The target is a TfoX C-terminal domain-containing protein, and the sequence used here may be just one domain of it.

Target sequence: MIGENERKAMLEAYSIGPKMIAYLEEIGIERLADLKGADAGEIAMRIDIAMGRKHMNRLGVAALENLIALANERSHDAL

Starting binder, a nanobody (VHH) of 113 residues: QVQLQESGGGLVQAGGSLRLSCAASGNKRIIATLGWYRQAPGKEREFVAAIDIDGLTDYADSVKGRFTISRDNAKNTVYLQMNSLKPEDTAVYYCASIFGDYWGQGTQVTVSS

In silico complex, binder last:
């Protein structure tokens, strides 16, 4: 499950809202750091498989790319 | 939070055109990517088109070449220009955030043959 602080961090990403966070929980993502080095297309495919239908369009994948970029560029406090 | 208000629906003859508007307000990060969805009687809601703040677009195959999504960032308004309308386009059209966190009330589009 994604805790309150991790939710707040993820919600800072462009276009990310509660539904995307729930999708990430469904595929086992628990922290923003779990997305470091991830591929947005691969994450989108895992979500589509878990949900049993195609949910992700090009703009959904772009939003995931922004979230992954945030994870990769973590604040200097995390370094 | 987020408010989405659709307008521009109505009755139109097949082959005609209609322009829908979605006025958005609230959380700027959430309304940065908005889309149009539609639901015909007895069918599941389906994706129509989406646009982000930078103008990147995506369309369902069934509307490509006939529908154009655009936005006016100064007004926080997204438009759907629907050309060459067919009876099969008859549905309630909803404006929504890209992942379905927020939805408008919908506007009816009816295409008569």
């Amino acid at each position: 499950m994604i805790g309150e602080n991790e939710r707040k961090a993820m919600l800072e990403a462009y276009s990310i809202g509660p539904k995307m966070i729930a999708y990430l929980e469904e595929i086992g993502i628990e922290r923003l750091a779990d997305l470091k080095g991830a591929d947005a297309g691969e994450i989108a495919m895992r979500i589509d498989i878990a949900m049993g239908r195609k949910h992700m369009n090009r703009l959904g994948v772009a939003a995931l790319e922004n979230l992954i970029a945030l994870a990769n560029e973590r604040s200097h406090d995390a370094l | 939070q987020v408010q989405l208000q659709e307008s521009g629906g109505g009755l139109v003859q097949a082959g005609g055109s209609l322009r829908l508007s979605c006025a958005a307000s609230g959380n700027k990060r959430i309304i940065a990517t908005l889309g149009w969805y539609r639901q015909a009687p007895g069918k599941e809601r389906e994706f129509v088109a989406a646009i982000d703040i930078d103008g990147l677009t995506d369309y369902a195959d069934s509307v490509k070449g006939r529908f154009t999504i655009s936005r006016d960032n100064a007004k926080n308004t997204v438009y759907l220009q629907m050309n060459s309308l067919k009876p099969e386009d008859t549905a309630v059209y909803y404006c929504a955030s890209i992942f379905g966190d927020y939805w408008g009330q919908g506007t009816q589009v009816t295409v008569s043959s």

The site spans two stretches of the target, roughly L11 to Y23 and H55 to A63, each part helix and part loop. Residues are numbered sequentially along each chain, with no antibody numbering scheme.

Every structure and every verdict on binding here comes from computation, not experiment. Each variant is made from, and compared with, the best design so far, called the template. The first template is the starting nanobody, which the model cannot place reliably on the target.

## Variant 1: D58E

D58E lengthens an acidic side chain in the binder's CDR2, where no contacts can yet be assigned. Does it hurt predicted binding?

No, predicted binding is essentially unchanged, and the template stays. The placement remains uncertain, so an extra methylene with the same charge seems too little to settle it.

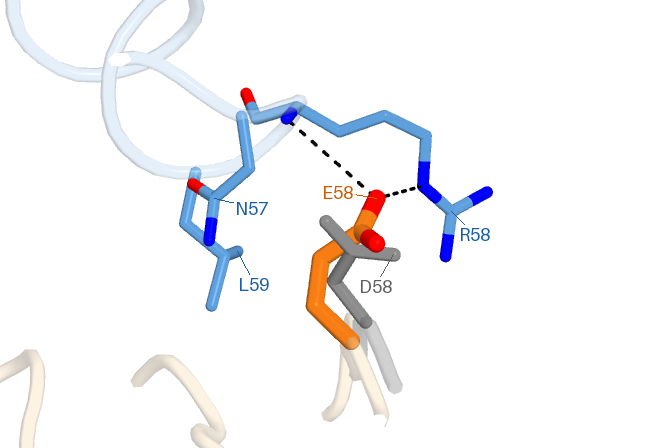
D58E near target N57, R58 and L59, with the old side chain in gray, the new one in orange and target residues in blue. In every panel, a dashed line is a polar contact in that particular model; the text counts only contacts that most of the models share.

## Variant 2: F99I

F99I swaps an aromatic ring in CDR3, also without known partners, for a branched aliphatic side chain. Would you regret ordering it?

Probably; predicted binding gets worse, and the mutation is dropped. The ring may offer something isoleucine cannot, but with neither design reliably docked, contacts cannot explain the result.

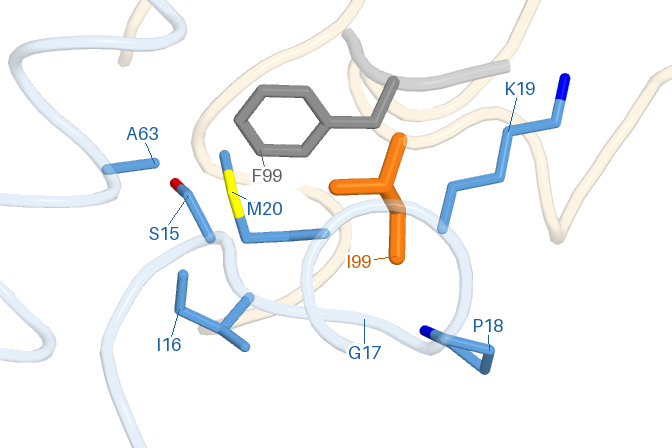
F99I beside target S15 to M20 and A63.

## Variant 3: D52N and D58E

D52N removes a negative charge from CDR2, and D58E is tried again alongside it. Neither aspartate has dependable contacts. Would you keep this variant or drop it?

Keep it; predicted binding improves, and both mutations enter the template. The binder now has a defined pose. Its N52 rests against target L59, while its E58 lies against target N57 and L59 and forms a salt bridge with target R58. A neutral amide probably suits a leucine neighbor better than a carboxylate does. D58E made little difference alone, which suggests D52N matters, though it may need its partner.

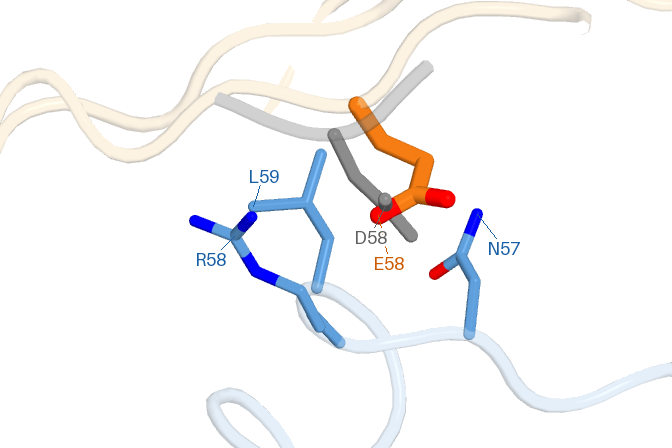
D58E with target N57, R58 and L59.

## Variant 4: G100R

G100R puts a long, positive side chain on a CDR3 glycine that only grazes target K19. Does it hurt predicted binding?

Yes, badly, and the template is retained. The binder no longer settles into a reliable pose. Arginine may crowd or repel the target's lysine, or the loop may need a backbone shape that glycine adopts more easily.

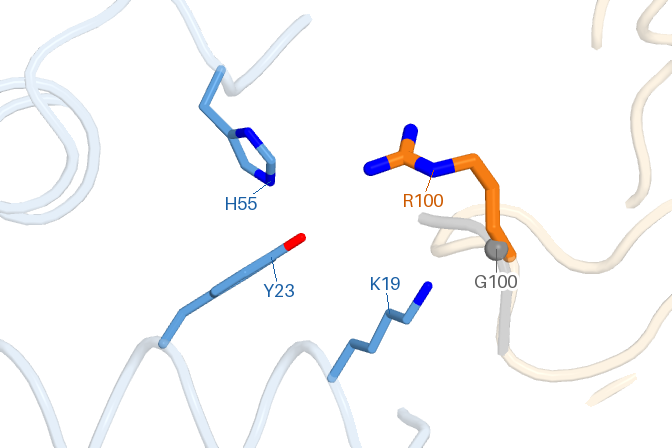
G100R near target K19, Y23 and H55.

## Variant 5: T33S

T33S removes a methyl group from a CDR1 threonine that hydrogen-bonds to target S15 and leans on target L59. Is it an order you would regret?

Not really; predicted binding is about the same, so T33 stays. Serine keeps the bond to S15 but loses L59. Binder E58 also leaves L59, and binder F99 trades target Y23 for A63. The hydroxyl appears to be the more useful part of this side chain.

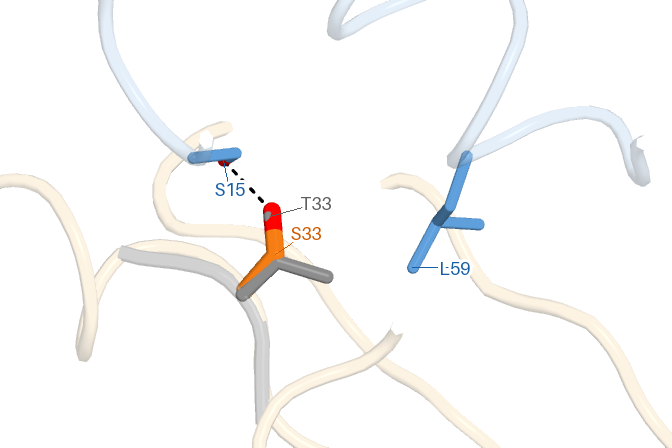
T33S with target S15 and L59.

## Variant 6: A32R

A32R replaces a small CDR1 residue, nestled against target Y14, with a large, charged one. Would you keep it or drop it?

Drop it; predicted binding suffers heavily, and the docking becomes uncertain. Arginine can stack on a tyrosine ring, but a spot where alanine already reaches the target may leave it too little room.

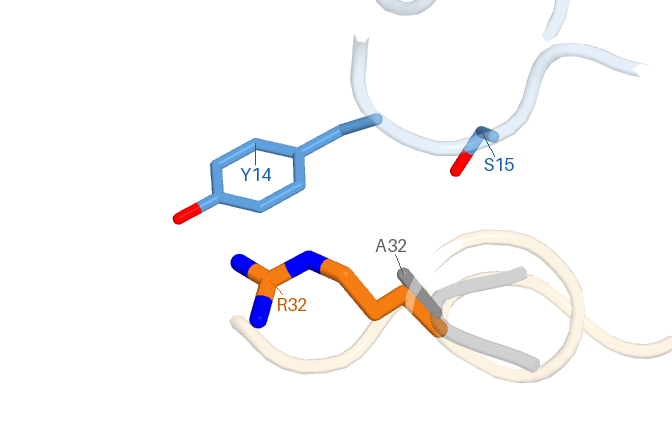
A32R beside target Y14 and S15.

## Variant 7: F99Y

F99Y adds a hydroxyl to the CDR3 ring that sits among target K19, M20, Y23, M56 and G60. The residue's backbone also hydrogen-bonds to K19. Does the mutation hurt predicted binding?

No, it helps, and Y99 joins the template. The backbone bond survives, as do the contacts with M20, Y23, M56 and G60, while the side chain now touches target H55 in place of K19. Tyrosine probably preserves the aromatic fit while offering a polar tip to the edge of this largely hydrophobic patch.

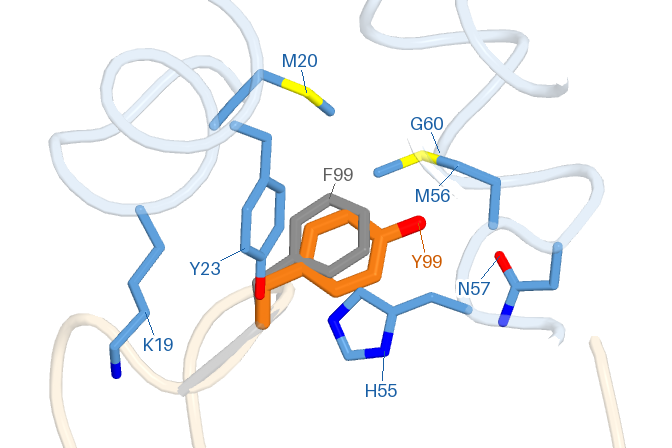
F99Y among target K19, M20, Y23, H55, M56, N57 and G60.

## Variant 8: R29Y

R29Y changes a CDR1 arginine that lies along target E12 and Y14 and hydrogen-bonds to the backbone of target L11. Its own backbone pairs with that of target S15. Would you regret ordering this one?

Very likely; predicted binding gets much worse, and R29 stays. No dependable pose remains. A rigid, neutral ring probably cannot reproduce arginine's flexible reach, or its positive charge near the acidic E12.

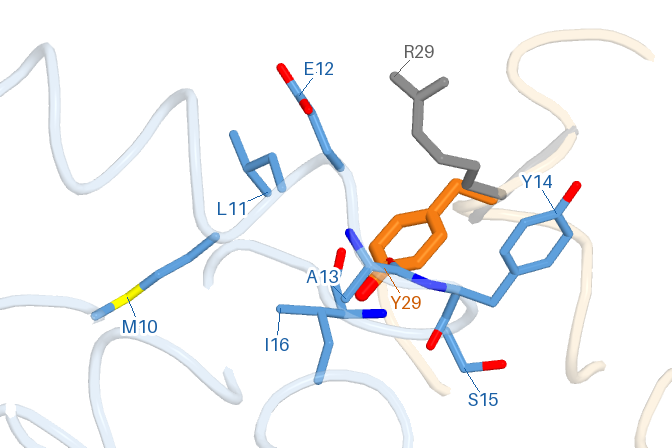
R29Y, with the variant laid onto the template's pose, beside target M10 to I16.

## Variant 9: T33S and Y99R

T33S returns, this time with Y99R. In the template, T33 touches target S15 and L59, while Y99 bonds through its backbone to target K19 and fills the patch around M20, Y23 and M56. Keep the pair or drop it?

Drop it; predicted binding suffers. The binder docks in a different pose, with R99 hydrogen-bonding to the backbone of target E25 and E26 and resting on I27 and G28. Binder S33 only brushes target I49 and A50. Losing the aromatic anchor is a plausible cause, though the mutations arrive together.

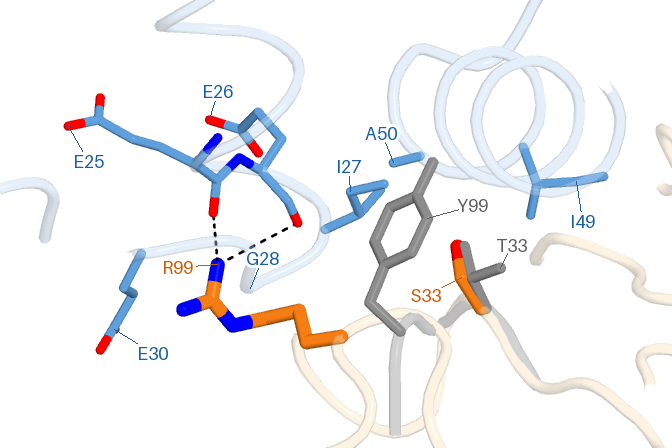
Y99R and T33S, with the template laid onto the variant's pose, near target E25 to G28, I49 and A50.

## Variant 10: T33S

T33S is now made alone in the Y99 template, where the threonine still meets target S15 and L59. Does it hurt predicted binding?

No, predicted binding is essentially unchanged, and T33 is retained. Serine again holds the bond to S15, while both it and binder E58 lose touch with L59. This points to Y99R as the likely source of the previous variant's decline.

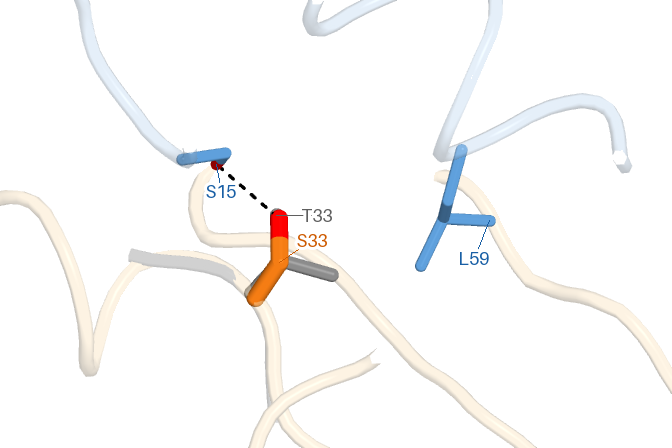
T33S in the Y99 template, with target S15 and L59.

## Variant 11: I30F and D101Y

I30F enlarges a CDR1 residue that just skims target I16. D101Y replaces a CDR3 aspartate that sits against target G17, P18 and K19 and hydrogen-bonds to the K19 backbone. Is this an order to regret?

Probably; predicted binding gets far worse, the pose becomes unreliable, and neither mutation is kept. Aspartate is well suited to capping the start of a helix, as it may do here, and tyrosine would give that up. Added bulk at position 30 could also be responsible, and this variant cannot separate the two.

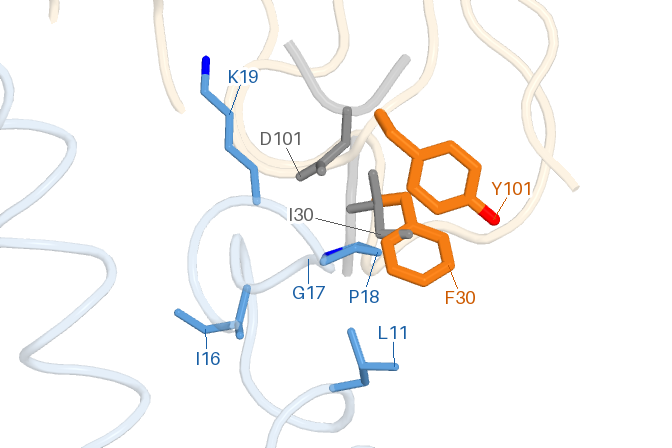
D101Y and I30F near target L11 and I16 to K19.

## Variant 12: A50L

A50L extends a CDR2 alanine that makes only glancing contact with target L59. Would you keep it or drop it?

Drop it; predicted binding declines. The new leucine does press against L59, and binder R29 picks up target A13, but binder E58 loses its own contact with L59. The larger side chain may displace its neighbors, so an added hydrophobic contact need not be a net gain.

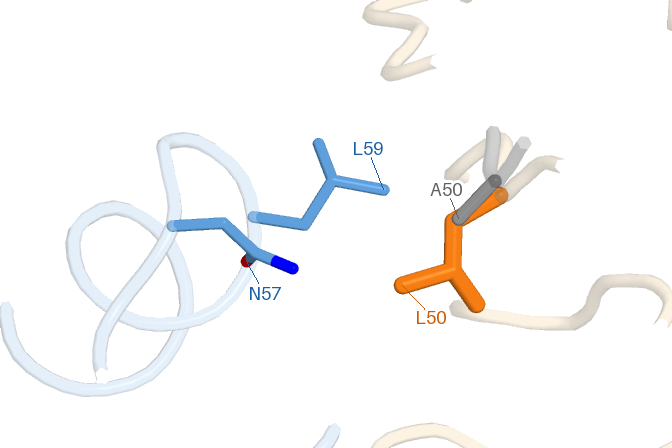
A50L with target N57 and L59.

## Variant 13: Y99N

Y99N puts a small amide in place of the ring lodged among target M20, Y23, H55, M56 and G60. Does it hurt predicted binding?

Yes, severely, and Y99 stays. The model can no longer place the binder with confidence. Asparagine is presumably too short and polar to fill the patch. Together with the isoleucine and arginine results, this suggests that position 99 needs an aromatic ring.

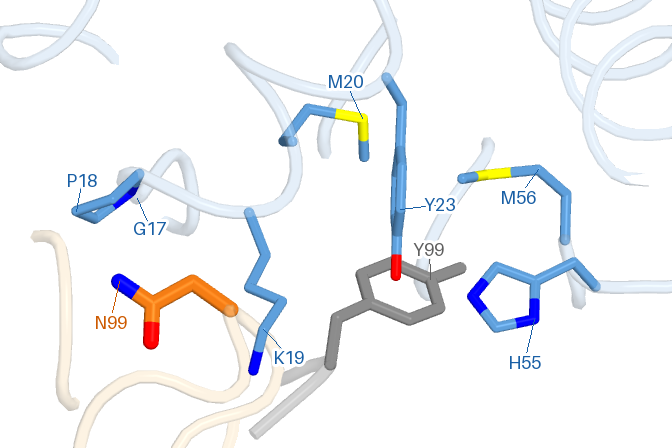
Y99N, with the variant laid onto the template's pose, near target G17 to M20, Y23, H55 and M56.

## Variant 14: A32V and N52D

A32V adds branching to the alanine against target Y14, and N52D restores the original charge beside target L59. Would you regret ordering the pair?

Very likely; predicted binding falls sharply, and the template stands. The docking is uncertain again, as it was in the earlier designs carrying D52. That fits a charge being unwelcome beside L59, but valine could also crowd Y14, so neither mutation can take the blame alone.

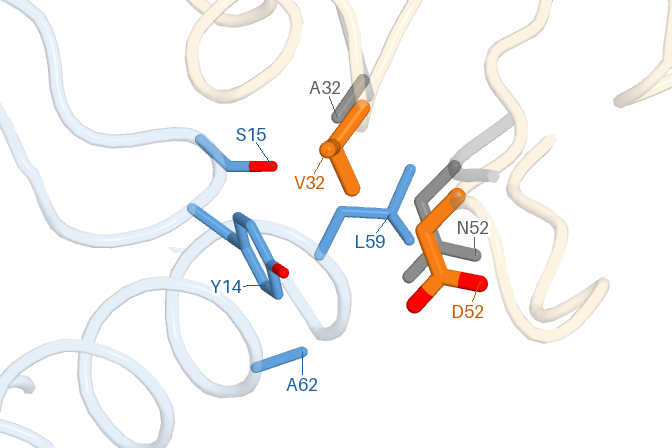
A32V and N52D with target Y14, S15, L59 and A62.

## Variant 15: I98L

I98L shifts the branch point of a CDR3 side chain that rests on target L59, without changing its size. Keep it or drop it?

Keep it; predicted binding improves greatly, and L98 enters the template. Leucine touches the same target residue, so contacts alone do not explain the gain. Moving the branch away from the backbone may give a closer fit to L59, or let the loop seat the neighboring Y99 better.

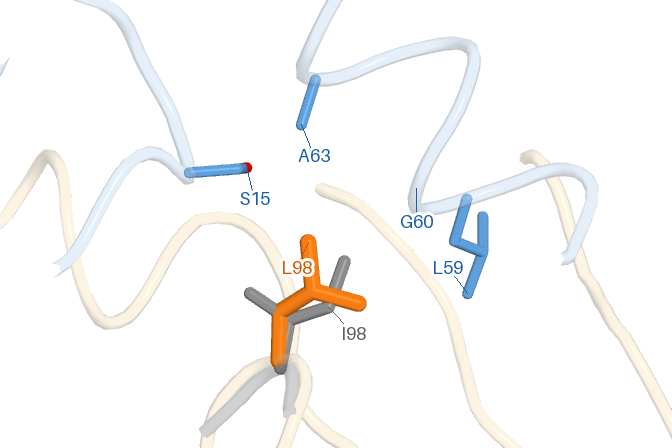
I98L with target S15, L59, G60 and A63.

## Variant 16: L98E

L98E puts a carboxylate where the binder's leucine meets target L59. Does it hurt predicted binding?

Yes, by a wide margin, and L98 is retained. Glutamate hydrogen-bonds to the backbone of target G60 but gives up L59. Binder Y99 also loses the hydrogen bonds it makes in this template to the backbone and side chain of target N57. The new polar contact probably cannot repay those losses and the cost of burying a charge.

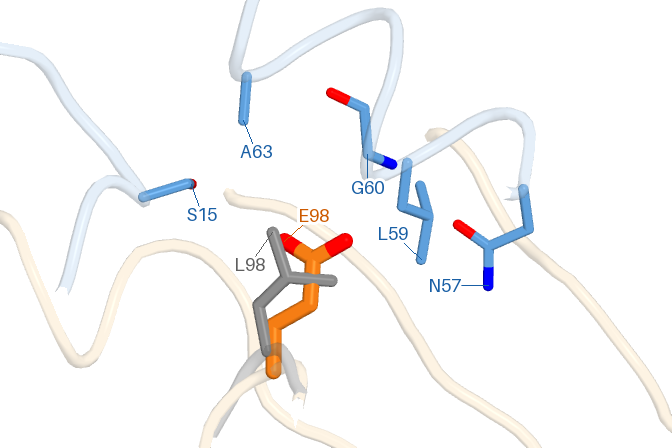
L98E with target S15, N57, L59, G60 and A63.

## Variant 17: A32K

A32K places a long, flexible, positive side chain at the alanine touching target Y14. Is it something you would regret ordering?

Probably; predicted binding gets worse, and A32 stays. Lysine still lies against Y14, so the contacts show no obvious cause. As with arginine, extra bulk or charge seems to suit this spot less well than a single methyl group.

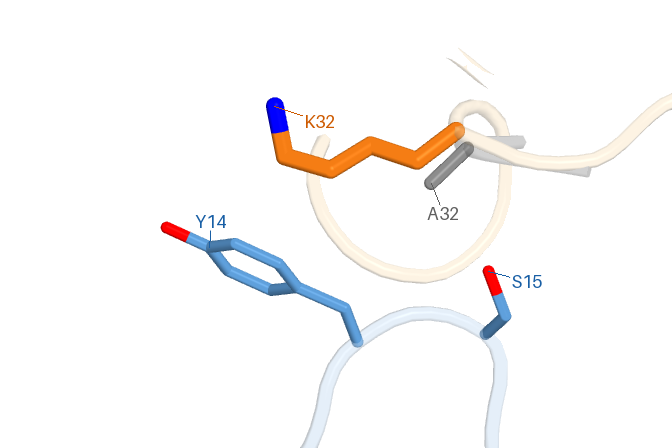
A32K beside target Y14 and S15.

## Variant 18: L98Y

L98Y exchanges the leucine on target L59 for a larger ring with a polar tip. Would you keep it or drop it?

Drop it; predicted binding suffers greatly. Tyrosine touches target L59 and G60 and hydrogen-bonds to N57 and the G60 backbone, and binder E58 regains a salt bridge with target R58. However, binder T33 loses L59, and Y99 loses its bonds to N57. Like glutamate, tyrosine seems to make its own polar contacts at the expense of Y99's.

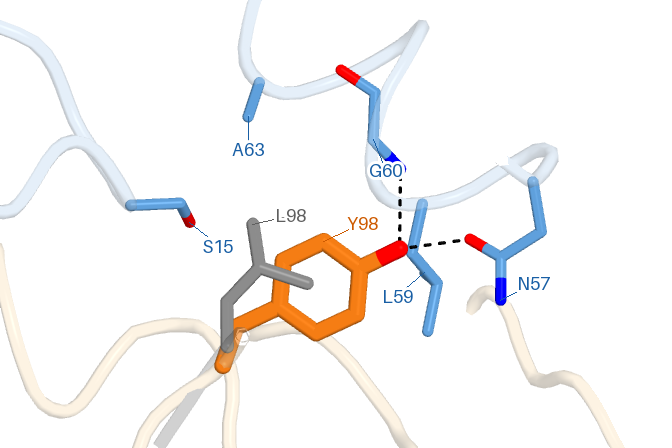
L98Y with target S15, N57, L59, G60 and A63.

## The best design

The best design is variant 15, which carries D52N, D58E, I98L and F99Y. It has a confidently modelled interface and is predicted to bind far better than the starting nanobody.

Final sequence: QVQLQESGGGLVQAGGSLRLSCAASGNKRIIATLGWYRQAPGKEREFVAAINIDGLTEYADSVKGRFTISRDNAKNTVYLQMNSLKPEDTAVYYCASLYGDYWGQGTQVTVSS

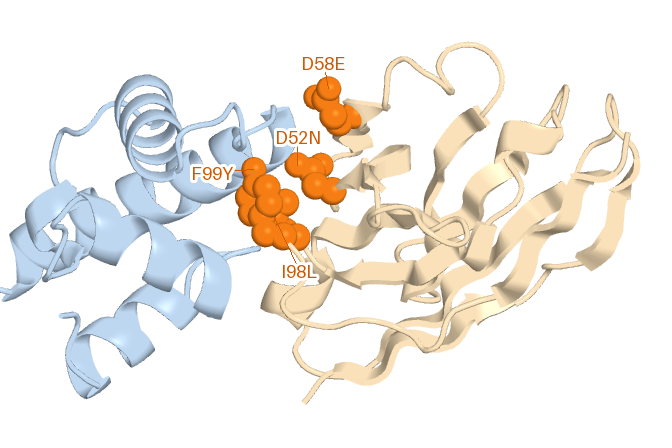
The whole final complex, with the target in pale blue, the binder in pale orange and the side chains that differ from the start as orange spheres.

## What this target wants

The predictions favor a binder that surrounds target L59, here with T33, N52, L56, E58 and L98. Position 98 does best with leucine, ahead of isoleucine and far ahead of glutamate or tyrosine. Neutral asparagine is favored at 52, though it was only tested alongside other mutations. Binder L56 and the backbone of T57 also engage target R58. The salt bridge from E58 to that arginine is absent from the final model, so it appears dispensable.

Position 99 is the other anchor. It favors an aromatic ring, preferably tyrosine, which fills the patch around target M20, Y23 and M56 and hydrogen-bonds to N57. Next to it, the models support keeping glycine at 100 and, less certainly, aspartate at 101 against the target K19 backbone.

In CDR1, they favor arginine at 29 along target E12 to S15, alanine at 32 against Y14, and threonine or serine at 33 for the bond to S15.

The predictions argue against long, positive side chains at 32, 99 and 100, extra bulk at 50, and new polar contacts at 98 that cost Y99 its hold on target N57.